The target was a DUF3783 domain-containing protein from Oscillospiraceae: MFMSRKLLLFGFEELPTILAAAAAAGPFGAEVVPVARQDYNKPLAVLAGLDDDPGTVLPFNGGPLGGRMVVLCGLEDQVDRLLPALSQAGIGRDCLKAVLTPHNRTWTAVKLYQELLREHQAMNGR

The starting binder was a nanobody: QVQLVESGGGLAQAGGSLRLSCAASGRTISNYAMAWFRQPPGKEREFVAAGSPGGGSTYYADSVKGRFTISRDNAKNTVYLQMNSLKPEDTAVYYCAALLFYPGTSEEDYQYWGQGTQVTVSS

Structure prediction before any mutation:
Amino acid sequence: MFMSRKLLLFGFEELPTILAAAAAAGPFGAEVVPVARQDYNKPLAVLAGLDDDPGTVLPFNGGPLGGRMVVLCGLEDQVDRLLPALSQAGIGRDCLKAVLTPHNRTWTAVKLYQELLREHQAMNGR
Amino acid sequence: QVQLVESGGGLAQAGGSLRLSCAASGRTISNYAMAWFRQPPGKEREFVAAGSPGGGSTYYADSVKGRFTISRDNAKNTVYLQMNSLKPEDTAVYYCAALLFYPGTSEEDYQYWGQGTQVTVSS
Repeated sequence: MFMSRKLLLFGFEELPTILAAAAAAGPFGAEVVPVARQDYNKPLAVLAGLDDDPGTVLPFNGGPLGGRMVVLCGLEDQVDRLLPALSQAGIGRDCLKAVLTPHNRTWTAVKLYQELLREHQAMNGR
Repeated sequence: QVQLVESGGGLAQAGGSLRLSCAASGRTISNYAMAWFRQPPGKEREFVAAGSPGGGSTYYADSVKGRFTISRDNAKNTVYLQMNSLKPEDTAVYYCAALLFYPGTSEEDYQYWGQGTQVTVSS
């Protein structure tokens, strides 16, 4: 049966890195969804295809996030195998990671990235 | 699949201390934010504390700040809640919970839950 598994990619601007992510995610039945910067202010659920885009949000006109982020949708049970596969594809600890949750599904990529970056910096800045 | 088992609950006097443990199995908790929630008698379950996967960021409900400390030992696959200066209001069933990558205070986001351990604080 078809399963709705997705890996949302933010800050992936080079085709080889997107293709590497797709190759790593493919064995898990996951669609890779590269997200354009103009969409960084849309809710995560809209970007994941779980909600319709109401069309009321203006295109994002800010700068790049400053790094890479991936959001796992429907892949939580696969992390023991998925994370090593992503790491082998060049998506390691320097790439911020989250899962889509009931609480964060309405957040924008920008909001999520800033929350994850704050946590990441606190861990490394000590 | 992550299984969580809480221990260390029991009866304490007001002003005393207890240390709760949450032993995880099935998966290492190194990628998980870990949290404690509690359900006081006759009340809804409420957030107590959460820690990031690396332990670098911690979050506390206002009612426990300065008294409770969440910590983790990834080598033992275990999370702790050190509870000092206990009050009768801390009486509750305490639950350990896990969420991949990023901690939160909303119980609906947490993927795995323990069965709970009772803490009773008498005057």

All structures and binding effects here are model predictions, not experimental findings. Numbering runs sequentially along each chain, without an antibody scheme.

The binder's CDR3 loop covered most of the site. Its L100 and F101 lay on a largely hydrophobic patch including target L72, V79, L83 and V99, while its D109 hydrogen-bonded to target T101 and H103. Nearby, a target helix presented the acidic E115 and E119. From CDR1, R27 formed a salt bridge with target D80.

Each design was made from, and compared with, the parent sequence, meaning the best so far.

## Design 1: position 108

The change was E to D at position 108, where glutamate rested against target P102. Predicted engagement of the target waned. The shorter aspartate only grazed that proline, suggesting lost reach.

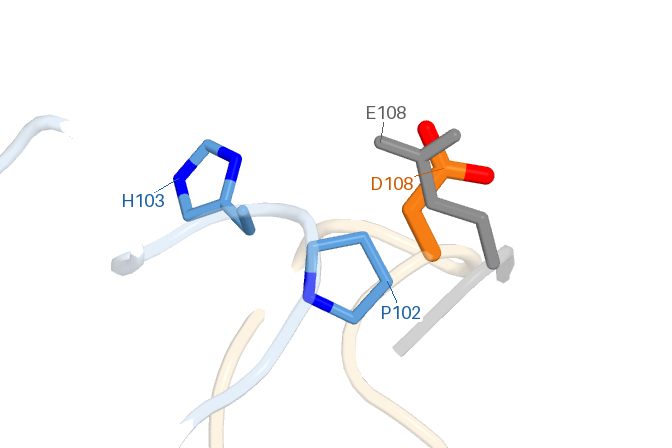
E to D at position 108, with the old side chain gray, the new one orange, and target P102 and H103 blue. Dashes in these pictures mark polar contacts in a single prediction; a bond that most other predictions lack is treated as absent in the text.

## Design 2: positions 102 and 106

Y to W at position 102 came with S to T at position 106. Tyrosine had contacted target E115 and L116, and serine target H103. The predicted effect was much weaker binding. Tryptophan reached target W107, but hydrogen bonds to target E115 and H103 disappeared, perhaps outweighing the extra packing.

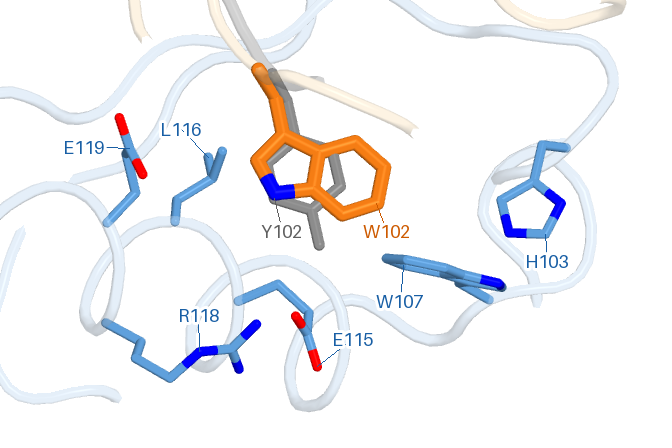
Y to W at position 102, near target W107, E115 and L116.

## Design 3: positions 105 and 106

T to K at position 105 accompanied S to G at position 106. Threonine had no stable partner, while serine hydrogen-bonded to target H103. The pair made predicted binding stronger and entered the parent sequence. Lysine lay against target H103 and W107 and formed a salt bridge with target E115, plausibly repaying the contact that glycine gave up.

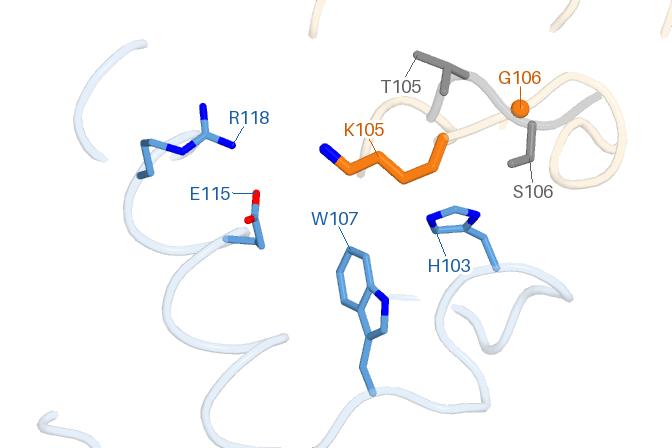
T to K at position 105 and S to G at position 106, near target H103, W107 and E115.

## Design 4: positions 54 and 99

The changes were G to V at position 54, which had no lasting contact, and L to R at position 99, which touched target T101. The model said they greatly weakened the interface. No reliable bound arrangement emerged, leaving the cause unclear.

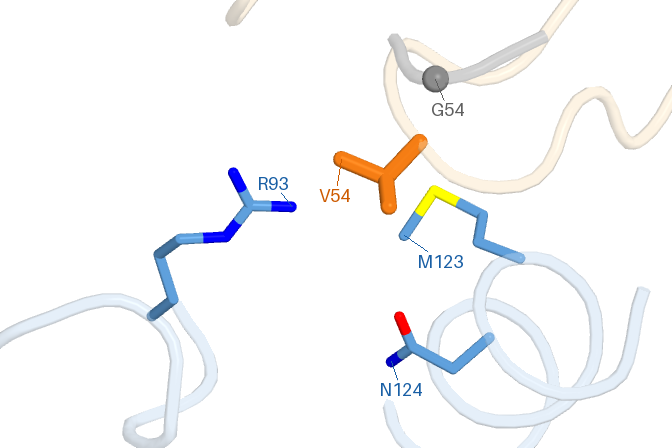
G to V at position 54, overlaid on the parent's pose near target R93, M123 and N124.

## Design 5: positions 52 and 102

S to R at position 52 joined Y to D at position 102. Serine had touched target M123, and tyrosine target L116 and E119. With both swapped in, the nanobody ended up a weaker predicted binder. Arginine formed a salt bridge with target E119, but aspartate sat near that same acid, probably repelling it.

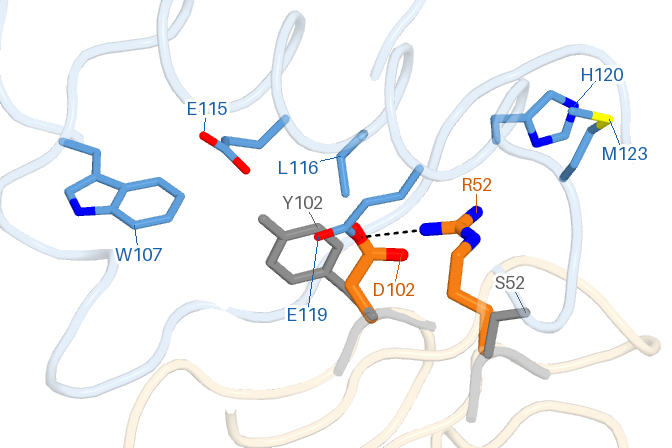
S to R at position 52 and Y to D at position 102, near target L116, E119 and M123.

## Design 6: position 105

K to A at position 105 replaced the lysine contacting target H103, W107 and E115. Predicted engagement fell sharply. The binder could not be placed confidently, perhaps because alanine offered neither lysine's reach nor its charge.

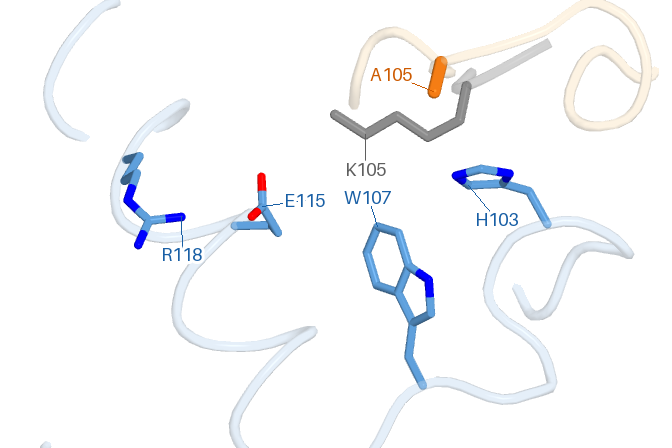
K to A at position 105, near target H103, W107 and E115.

## Design 7: position 103

P to I at position 103 altered a residue that only brushed target E119. The predicted effect was stronger binding, and the parent sequence took the change. Isoleucine packed against target E119 and hydrogen-bonded to it through the backbone, while binder S52 and S57 also gained contacts there and Y59 and Y102 lost theirs. Proline lacks a backbone NH, so supplying one may explain the gain.

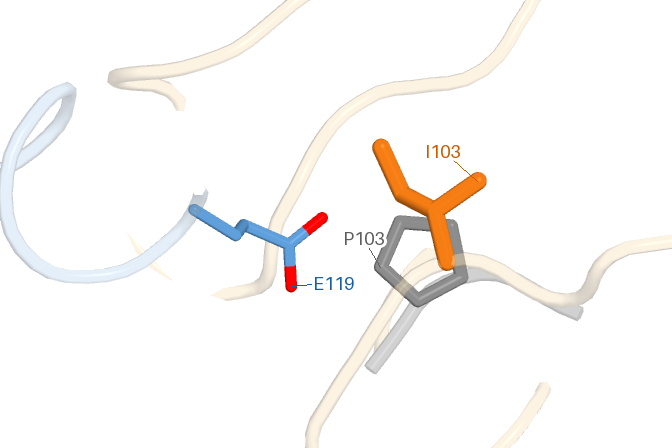
P to I at position 103, beside target E119.

## Design 8: positions 108 and 109

E to F at position 108 and D to L at position 109 replaced two acids hydrogen-bonded to the target's T101–H103 loop. They made predicted binding far weaker. No dependable pose emerged, possibly because hydrophobic side chains could not supply those bonds.

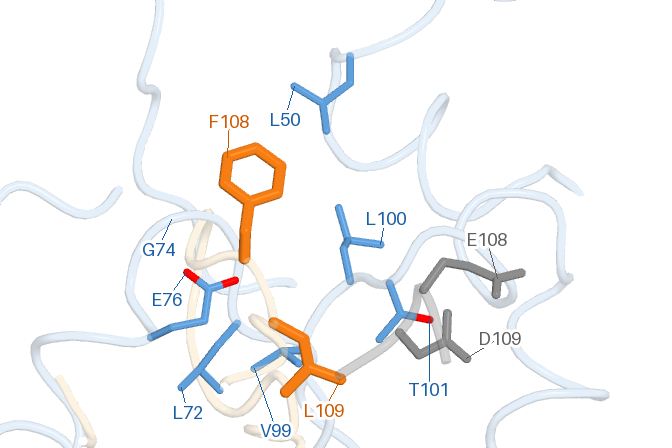
E to F at position 108 and D to L at position 109, overlaid on the parent's pose near target E76, V99 and T101.

## Design 9: position 109

D to N at position 109 changed the aspartate bonded to target T101 and H103. The model said this weakened the interface severely. Asparagine still bonded to target H103 but no longer to that residue's backbone or to target T101, and binder R27 lost its salt bridge. This target loop seemed to need a carboxylate's two acceptor oxygens.

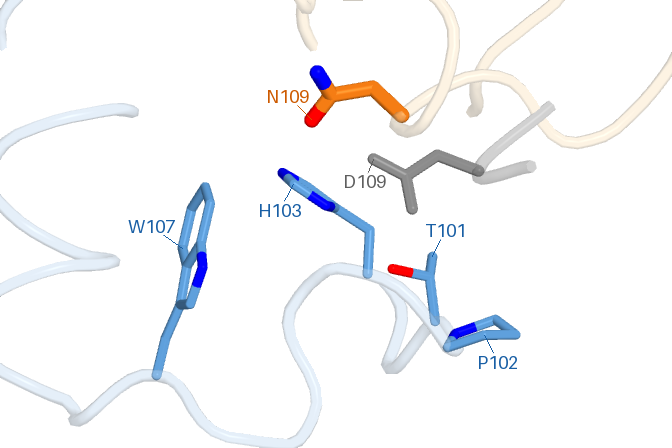
D to N at position 109, near target T101 and H103.

## Design 10: position 108

E to D at position 108 returned, with the glutamate now touching target P102 and H103. With aspartate swapped in, the nanobody was predicted to bind much like the parent sequence, which was retained. Aspartate kept the proline contact and a hydrogen bond to the histidine, so its reach apparently sufficed in this background.

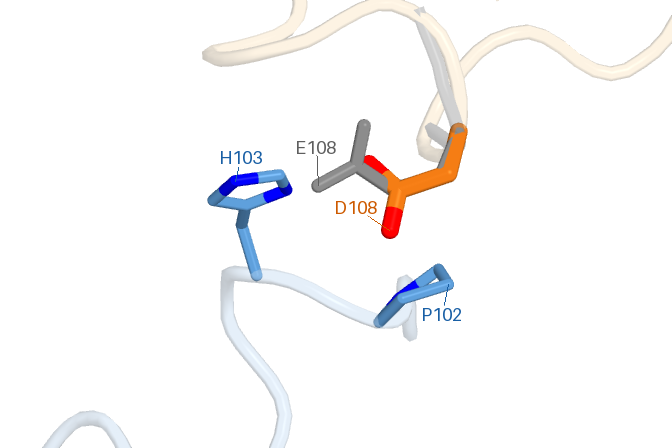
E to D at position 108, beside target P102 and H103.

## Design 11: positions 52 and 100

S to A at position 52 came with L to K at position 100. Serine had touched target E119, and leucine target E76, V79 and V99. Predicted engagement dropped steeply. Alanine kept its contact, while lysine paired with target D80 but left target E76 and V99. A salt bridge was probably poor compensation for that packing.

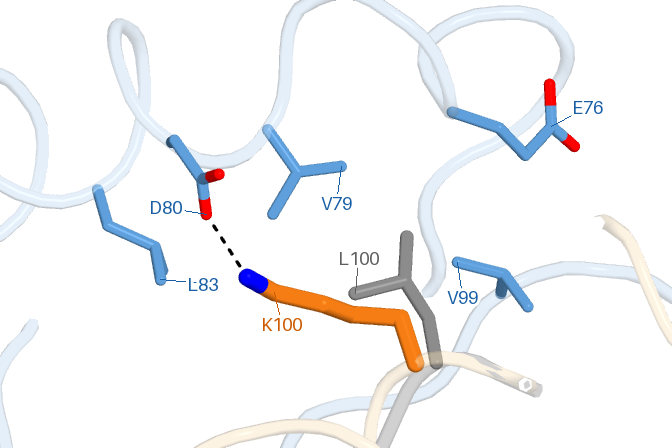
L to K at position 100, near target V79, D80 and V99.

## Design 12: positions 102 and 111

Y to V at position 102 accompanied Q to V at position 111. Tyrosine had contacted target A98, N104 and L116, while glutamine skimmed target E76 and V99. The expected effect was far weaker binding. Without a trustworthy pose, the contacts offered no explanation.

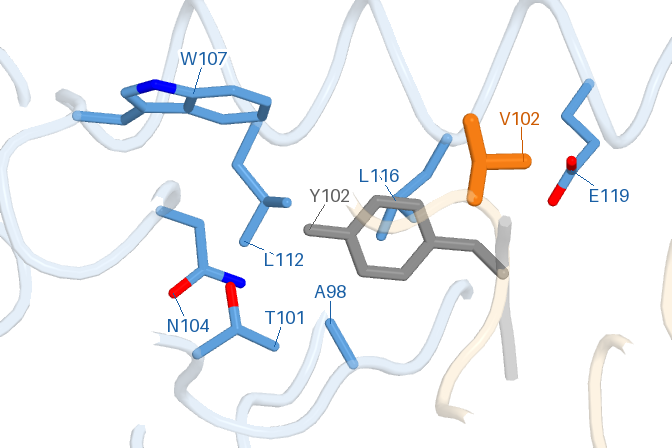
Y to V at position 102, overlaid on the parent's pose near target A98, N104 and L116.

## Design 13: position 105

K to T at position 105 restored the starting residue where lysine met target H103, W107 and E115. It made predicted binding much weaker. Threonine still touched both rings and even hydrogen-bonded to the histidine, pointing to the missing salt bridge as the cause.

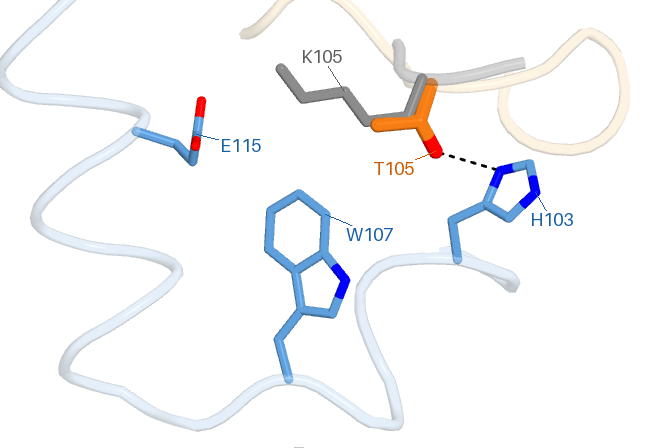
K to T at position 105, near target H103, W107 and E115.

## Design 14: positions 102 and 105

Y to W at position 102 joined K to T at position 105, replacing the partners of target N104 and E115, respectively. The model said the interface weakened greatly. Tryptophan lay against target W107 and L116 without tyrosine's hydrogen bond, and threonine made no consistent contact. Losing lysine could alone account for the drop.

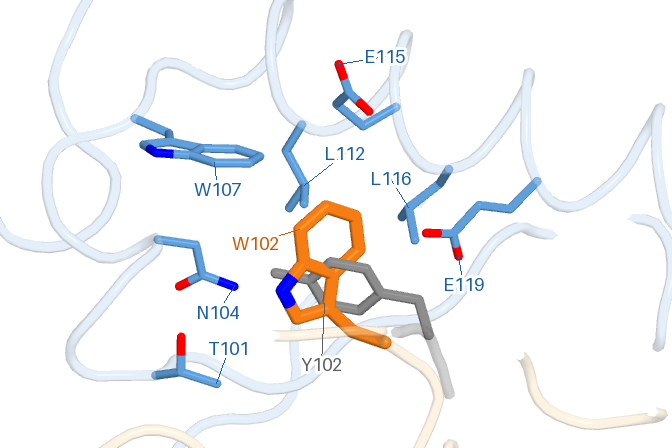
Y to W at position 102, near target N104, W107 and L116.

## Design 15: positions 102 and 105

Y to K at position 102 and K to T at position 105 replaced those same partners of target N104 and E115. With both swapped in, the nanobody ended up a far weaker predicted binder. Its placement was uncertain, but a lysine at 102 apparently could not stand in for one at 105.

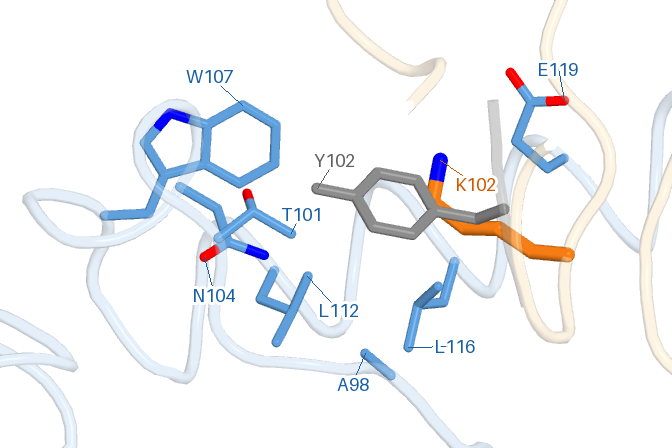
Y to K at position 102, near target N104, L116 and E119.

## Design 16: position 31

N to G at position 31 removed a CDR1 side chain resting on target L83. Predicted engagement waned markedly. That contact vanished, as did binder S57's bond to target E119 and binder L100's contact with target E76. Glycine's flexibility may have unsettled the fit.

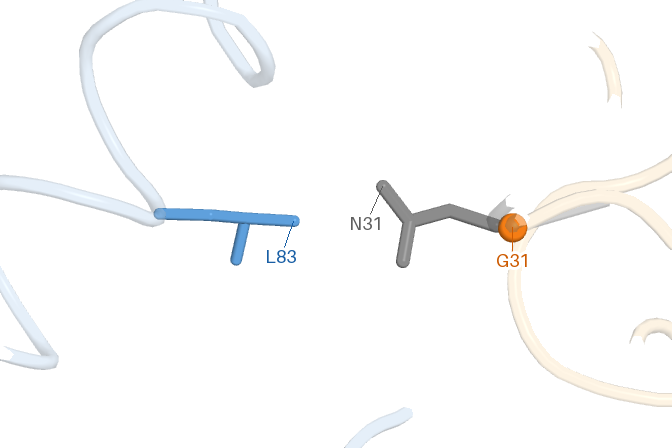
N to G at position 31, beside target L83.

## Design 17: positions 102 and 108

Y to H at position 102 came with E to D at position 108. Tyrosine had contacted target A98, N104 and L116, and glutamate target P102 and H103. The computed effect was stronger binding, and both changes were kept. Histidine preserved the packing against target A98 and L116 and hydrogen-bonded to the backbone of target V99, while aspartate touched only target P102. Since aspartate alone had been about neutral in this parent sequence, histidine probably drove the gain.

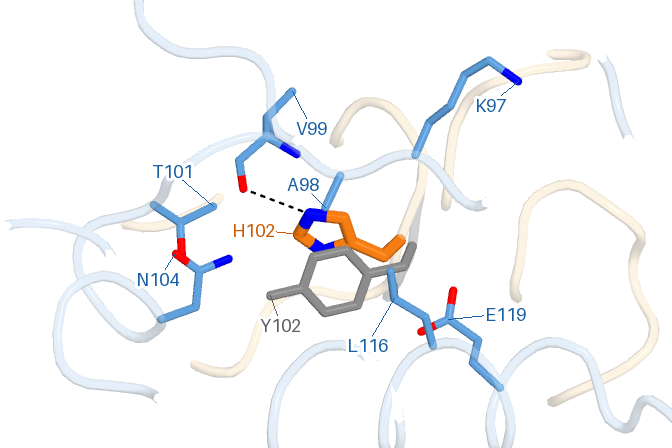
Y to H at position 102, near target A98, V99 and L116.

## What the target wanted

Design 17 was the best overall, with a confidently modelled interface and far stronger predicted binding than the start. It carried H102, I103, K105, G106 and D108: QVQLVESGGGLAQAGGSLRLSCAASGRTISNYAMAWFRQPPGKEREFVAAGSPGGGSTYYADSVKGRFTISRDNAKNTVYLQMNSLKPEDTAVYYCAALLFHIGKGEDDYQYWGQGTQVTVSS

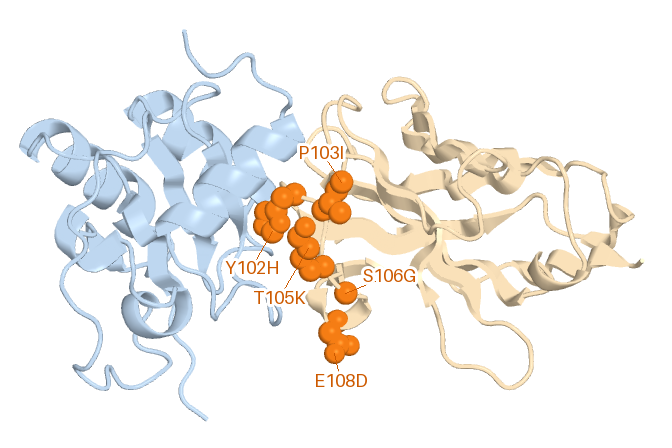
The final complex, with the target pale blue, the binder pale orange and the changed side chains as orange spheres.

The predictions favored a binder with hydrophobic L100 and F101 on the patch around target V99, flanked by precisely placed charges. The clearest were lysine at 105 for target E115 and aspartate at 109 for target T101 and H103. Binder R27 also paired with target D80, though neither it nor F101 was varied.

They also favored backbone hydrogen bonds, with histidine at 102 reaching the target's strand and isoleucine replacing proline at 103 beside target E119. Either acid served at 108 in the later background.

The changes to avoid, by these predictions, were removing the charge at 105 or 109 and putting glycine at 31. Lysine at 100 and tryptophan, aspartate, valine or lysine at 102 also looked unfavorable, though each was tried only alongside another change.